Designing a minibinder against a HAD superfamily hydrolase

Target sequence: MSVKGVIFDMDGLIFDTEQLYYAGAQAAADTFGFPYDKELYLNLLGISDEEVIMRYHELFDEKFGVDTVTAFIEAAYENTRLLFAQGKATLKPGVMELLTYLKANKIKWVIASSNQRAVIDELLEQAELTAYFSTVVSAEDVPKAKPDPAIFLAAQNLLGTKKEETLVLEDSQNGVLAAYRAEIPVIMVPDLLPPDADLKNKTVAVVSSLHEVPKFLA

Starting binder: SEEEYRRRATRVARALMEAVEGWLEAHGENPEIRRARNRLEDLVDRGAPGDDIFRAIAELIQVVPRNQ

In silico complex, binder last:
Amino acid sequence: MSVKGVIFDMDGLIFDTEQLYYAGAQAAADTFGFPYDKELYLNLLGISDEEVIMRYHELFDEKFGVDTVTAFIEAAYENTRLLFAQGKATLKPGVMELLTYLKANKIKWVIASSNQRAVIDELLEQAELTAYFSTVVSAEDVPKAKPDPAIFLAAQNLLGTKKEETLVLEDSQNGVLAAYRAEIPVIMVPDLLPPDADLKNKTVAVVSSLHEVPKFLA
Amino acid sequence: SEEEYRRRATRVARALMEAVEGWLEAHGENPEIRRARNRLEDLVDRGAPGDDIFRAIAELIQVVPRNQ
């Protein structure tokens, strides 16, 4: 394939942010006295934010009360945001190497992230990557979240590349589905959850790190 | 609105402060945790902006020891 533009997801692809989402939730749960562990967190991966909220209420309302569970959810989110502000997010392997390759080969790139623009900007600033990602599509720029294709169609439009010349890099099921529905080629770089066979069939490839991506760009 | 956001932060803060009192009762007094809780209470009592209240919420959580 002749790739001229790359669309980066952010969470679990550029930044190792899932461990901070977990840490934020666990710390809040410990403070509130909720029974919470990593297995519970992992069972919530790959579902929508609305479903996560419903699951927390299903698990905890009876013992702790609806208002306390709501407070827990909001406090966990704010704790994760503070961890981001404290510079705790780390880069995933291969990010800088891939950006160097893209620049050297005159391949354009943008971020398409489910986060609010302020969160994206904060993470990029903490990593000193703001100059590398001047073009960003955030959740605020589109009417519907992944797996709706809107965010990747918006990113493709900003790149100005044809769909067959555009490559999405994603770590998640909803992200792969969004790219598939946008009819844009996608390589999956799994973070915490591997793809099933059906999801693999929707990708160009499943790779273990961004280090492997350049062989698909030549 | 700004006022609605501050009221939301206040509700979360009050729930957290109650949870922290339970934690201190179960595990014993801790000066660092008590200071962080009192800082949060002071912000709420003064009607501080919601961003300041939410930051103090997160700071209080971060000083409470994790269950190991």

Every structure here is modelled, and every verdict on binding comes from computation rather than experiment.

What happens with F54L+I57L+Q62N? In the binder's third helix, F54 rests on target E78, I57 on A75, and Q62 touches L82 and hydrogen-bonds to N79 and Q86. The variant is predicted to bind far worse and has no reliable pose. Asparagine may be too short for those bonds, though any of the three mutations could be responsible.

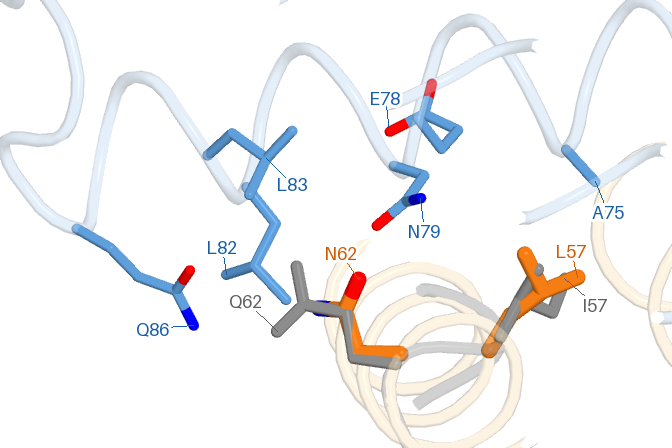
Q62N and I57L overlaid on the earlier pose near target A75, N79 and Q86, with old side chains gray, new ones orange and target residues blue. In every panel, a dashed line is a polar contact in that particular model; a bond that most other predictions lack is treated as absent in the text.

How does V12L+R55F+I61L+V64Y fare? V12, in the first helix, contacts target A71 and E74, I61 nestles among A27, A28, A75 and N79, and R55 and V64 graze L82 and T31. A far weaker binder is expected, with no dependable placement. Larger or reshaped side chains may fit poorly against the target's helices.

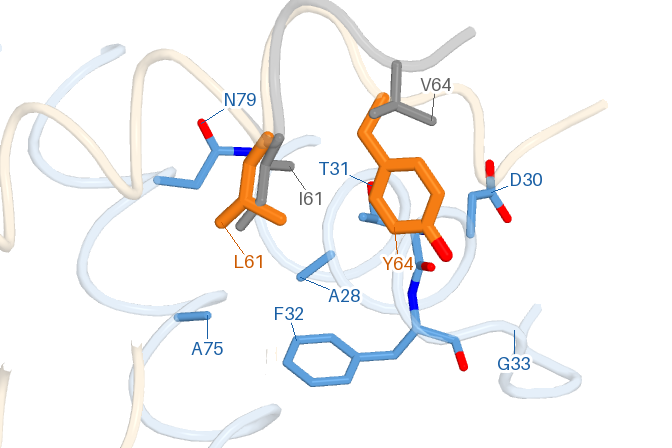
I61L and V64Y overlaid on the earlier pose, near target A28, T31, A75 and N79.

What about F54N+R55I+A58E? F54 lies on target E78, R55 brushes L82, and A58 sits against N79 and L82. Predicted binding is far worse, and the model cannot settle on a pose. Glutamate may crowd the alanine's spot and repel target E78, but the aromatic ring is lost at the same time.

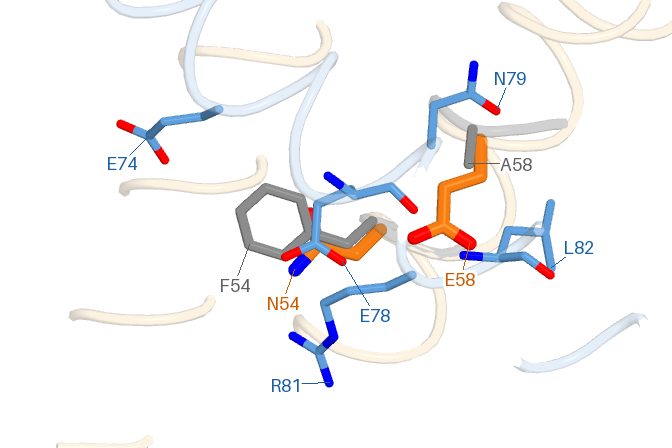
A58E and F54N overlaid on the earlier pose, beside target E78, N79 and L82.

Does E59D matter, when E59 only skims target L82? It is predicted to bind far worse, without a trustworthy pose. So light a contact does not explain this, though aspartate's poorer fit in helices may contribute.

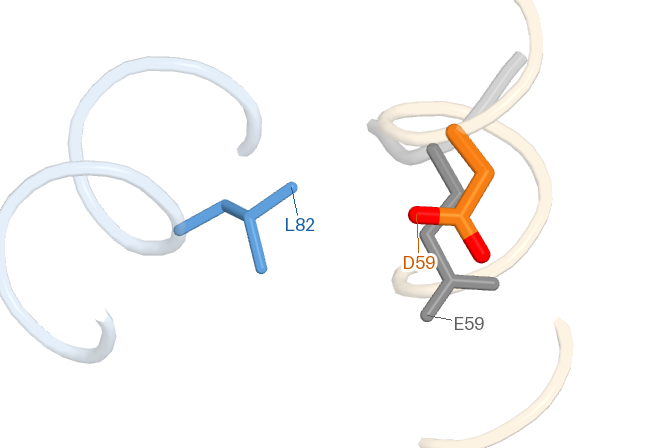
E59D beside target L82.

What comes of V12T+L16V+A19K+Q62A? V12 meets target A71 and E74, L16 and A19 lean on F32, and Q62 bonds to N79 and Q86. This variant is expected to be a far weaker binder, and its position is uncertain. It makes a nonpolar face more polar and removes a hydrogen-bonding side chain, and either could be costly.

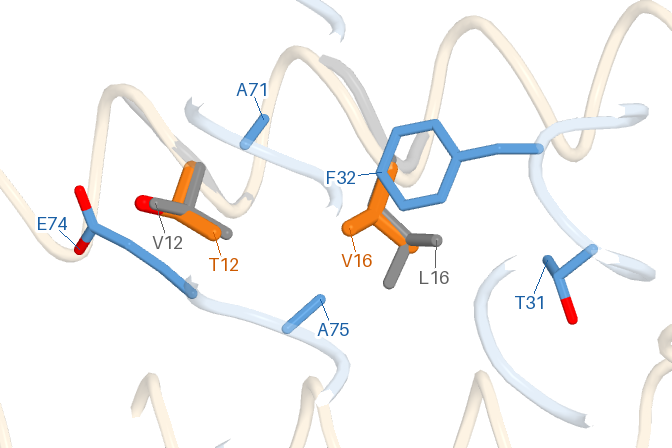
V12T and L16V overlaid on the earlier pose, near target F32, A71 and E74.

How does V64Y do alone? V64, in the loop after the third helix, just reaches target T31. The prediction is for far worse binding, with no credible pose. A ring may be too bulky here, which could also account for the second round.

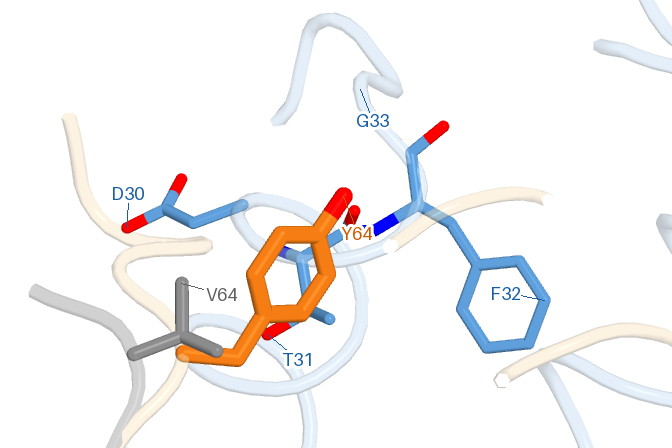
V64Y overlaid on the earlier pose, beside target D30, T31 and F32.

And R8N+A58P+E59D+N67W? R8 forms a salt bridge with target E74, A58 contacts N79 and L82, E59 grazes L82, and N67 holds D30 through a backbone hydrogen bond. The design is predicted to bind far worse and cannot be placed reliably. E59D did as much alone, so the lost charge, mid-helix proline and bulky tryptophan cannot be judged.

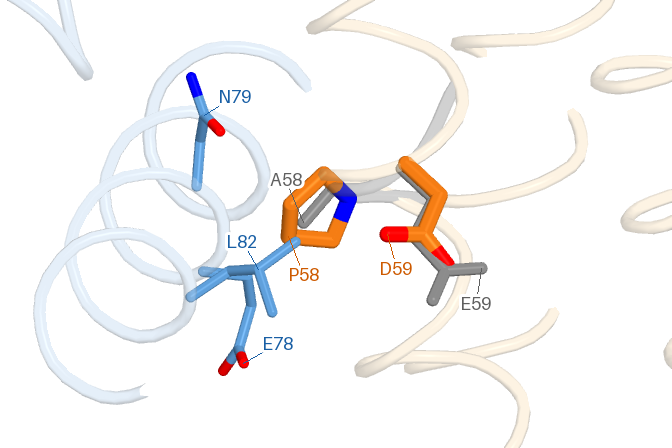
A58P and E59D overlaid on the earlier pose, near target E78, N79 and L82.

What does W23Y do, where the first helix lightly touches target D30? A weaker binder is expected. Y23 makes no lasting target contact, although binder L16 picks up T31. These small shifts explain little; tryptophan may help support the binder's own fold.

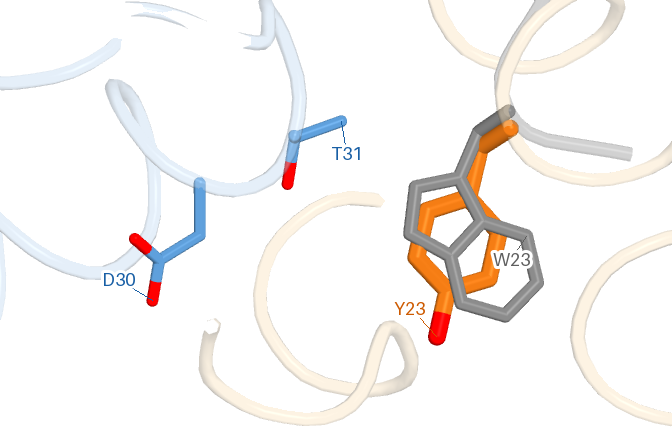
W23Y near target D30 and T31.

What follows from A15H, at a first-helix alanine that scarcely reaches target F32 and A71? It is predicted to bind better and becomes the running best. H15 lies against target D67, T68 and A71 and hydrogen-bonds to T68. The ring probably fills unused space while giving the threonine a polar partner.

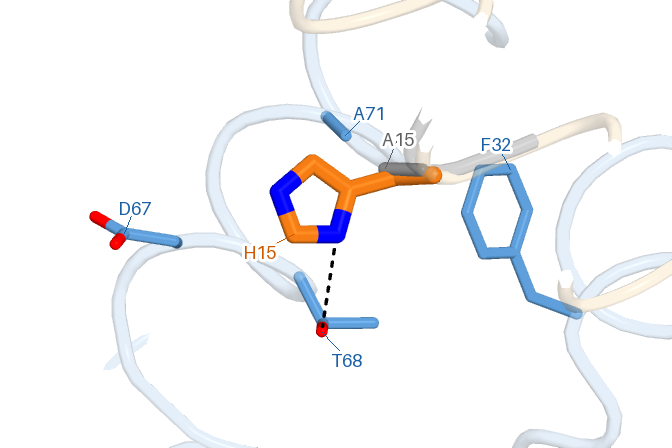
A15H among target F32, D67, T68 and A71.

Keeping H15, how does Y5R+V20A+R55E+I57V compare? Y5, V20 and R55 make glancing contact with target E78, T31 and L82 respectively, and I57 rests on A75. It is expected to be a stronger binder, and all four mutations carry forward. R5 makes a salt bridge with E78, V57 keeps A75, E55 still brushes L82, and A20 loses touch. Binder L16 gains T31 while V12 loses A71. The new charge pair is a plausible cause, though this round does not isolate it.

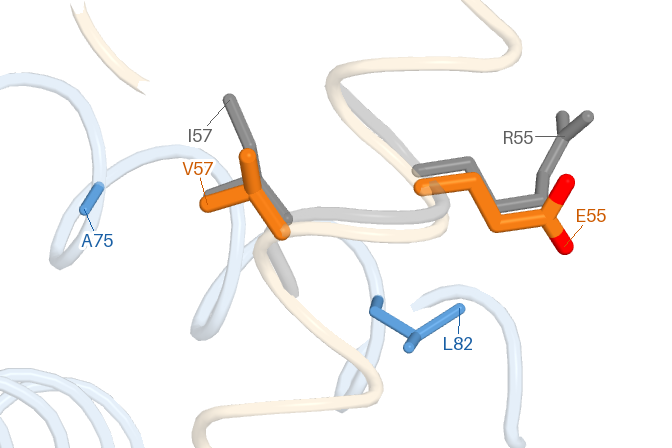
I57V and R55E near target A75 and L82.

Where does E55V+Q62T+R66H lead? E55 skims target L82, Q62 touches L82 and bonds to N79 and Q86, and R66, in the tail, now only grazes D30. Binding is predicted to be far worse. H66 settles on A27 and D30, but V55 leaves the target, T62 hardly reaches N79, and binder A58 loses N79. The missing glutamine bonds are a likely contributor.

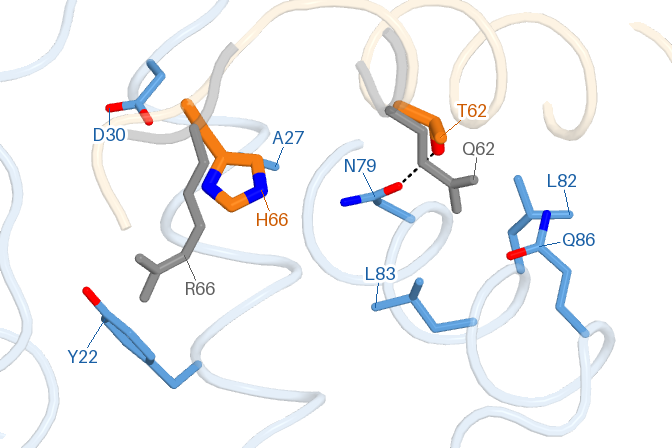
Q62T and R66H near target A27, D30, N79 and Q86.

What is the effect of L16A+E18P+E59L? L16 covers target T31 and F32, E18 has no regular target contact, and E59 brushes L82. The trio is predicted to bind better and joins the running best. L59 now presses on L82 and binder I61 gains T31, while A16 only grazes F32 and P18 stays off the target. Pairing two leucines may help, but no mutation is tested alone, and the contacts do not explain why a proline in the helix is tolerated.

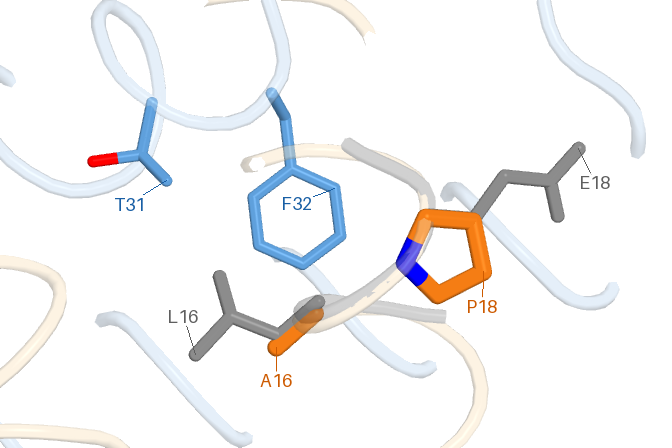
L16A and E18P near target T31 and F32.

How does R5Q fare, replacing the arginine paired with target E78? The variant is expected to be a weaker binder. Q5 holds no steady contact, suggesting that this position benefits from a long, positive side chain, which neither glutamine nor the original tyrosine supplies.

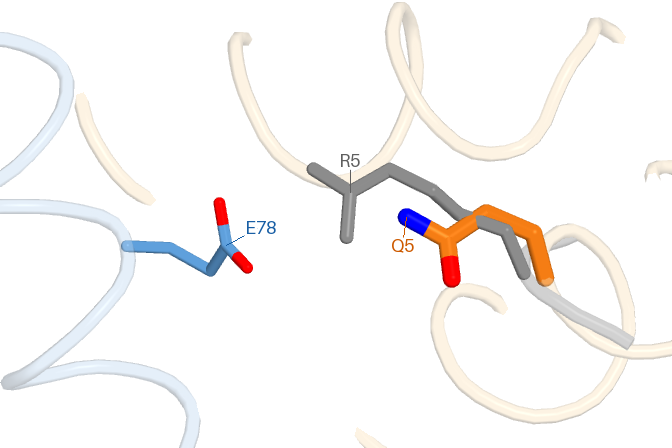
R5Q beside target E78.

What about R8L+A16F+N67D? R8 pairs with target E74, A16 lightly meets F32, and N67 lies on D30 with its backbone bond. Far worse binding is predicted, and no pose is convincing. Removing a positive charge and adding a negative one probably suits this acidic surface poorly, though the added ring at 16 may also matter.

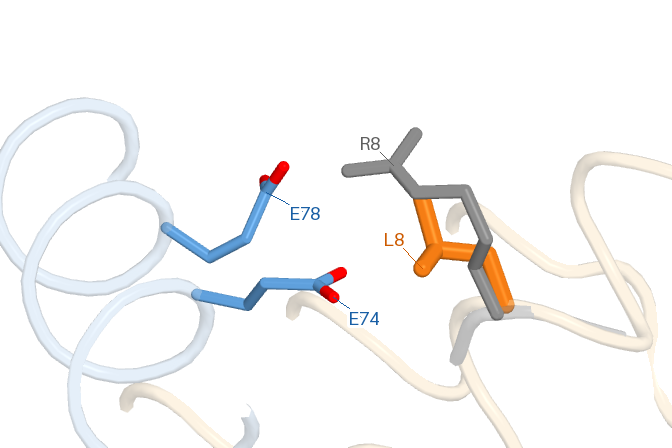
R8L overlaid on the earlier pose, near target E74 and E78.

What does Q62Y bring, in place of the glutamine bonded to target N79 and Q86? It is expected to be a far weaker binder. Y62 spreads over A27, N79, L82 and L83 and bonds to the backbone of N79, but the Q86 bond is gone. Binder H15, A19 and R66 gain contacts, while I61 loses A75 and V64 loses T31. Glutamine's particular reach and bonding seem to matter more than added surface, consistent with the shorter replacements too.

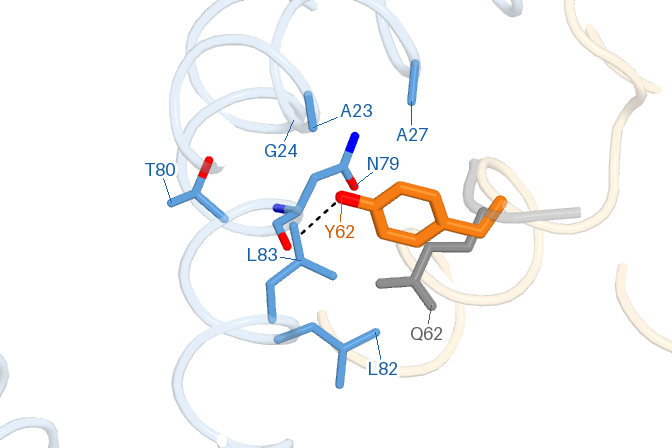
Q62Y among target A27, N79, L82 and L83.

How does R8K+V64P+R66Y+N67D turn out? R8 bridges to target E74, V64 now rests on T31, R66 hydrogen-bonds to Y22, and N67 holds D30. It is predicted to bind far worse, with no secure pose. Lysine keeps the charge, but proline constrains the tail and aspartate may repel target D30; their effects cannot be separated.

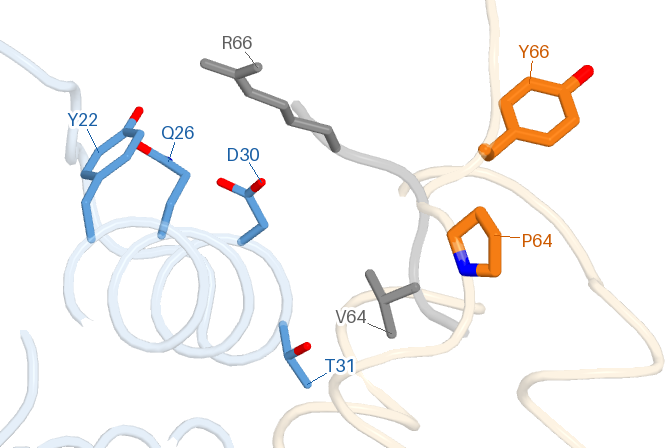
R66Y and V64P overlaid on the earlier pose, near target Y22, D30 and T31.

Which design comes out on top? The twelfth round's, carrying Y5R+A15H+L16A+E18P+V20A+R55E+I57V+E59L. It is predicted to bind far better than the start, with a confidently modelled interface.

Final binder: SEEERRRRATRVARHAMPAAEGWLEAHGENPEIRRARNRLEDLVDRGAPGDDIFEAVALLIQVVPRNQ

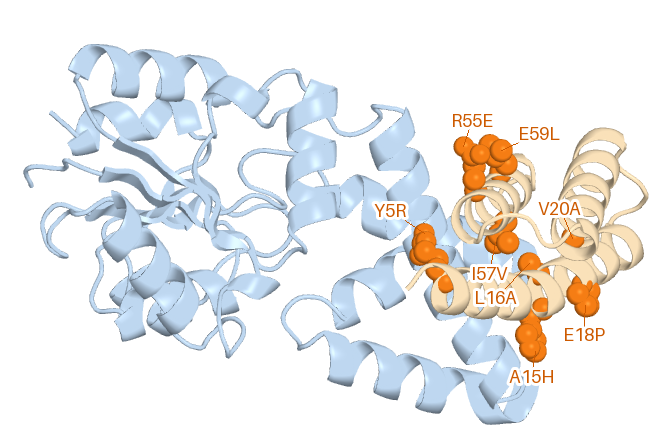
The final complex, with the target pale blue, the binder pale orange and side chains that differ from the start as orange spheres.

What does this target want from a binder? Along the first helix, the predictions favor arginines at 5 and 8 facing target E78 and E74, and histidine at 15 bonding to T68, with compact V12 on E74 and A75 and A19 on F32. In the third helix they favor glutamine at 62 for target N79 and Q86. The best model also has F54 on E78, a small A58 and a nonpolar L59 against L82, and I61 among A27, A28, T31, A75 and N79. In the tail, V64 meets T31, R66 bonds to Y22 and N67 holds D30.

Single mutations support the choices at 5, 15 and 62 most directly, while most others rest on combined changes. The predictions disfavor a neutral glutamine at 5, aspartate at 59 and tyrosine at 23, 62 or 64. Less certainly, they argue against replacing R8 or putting acids at 58 and 67, close to the target's own negative charges.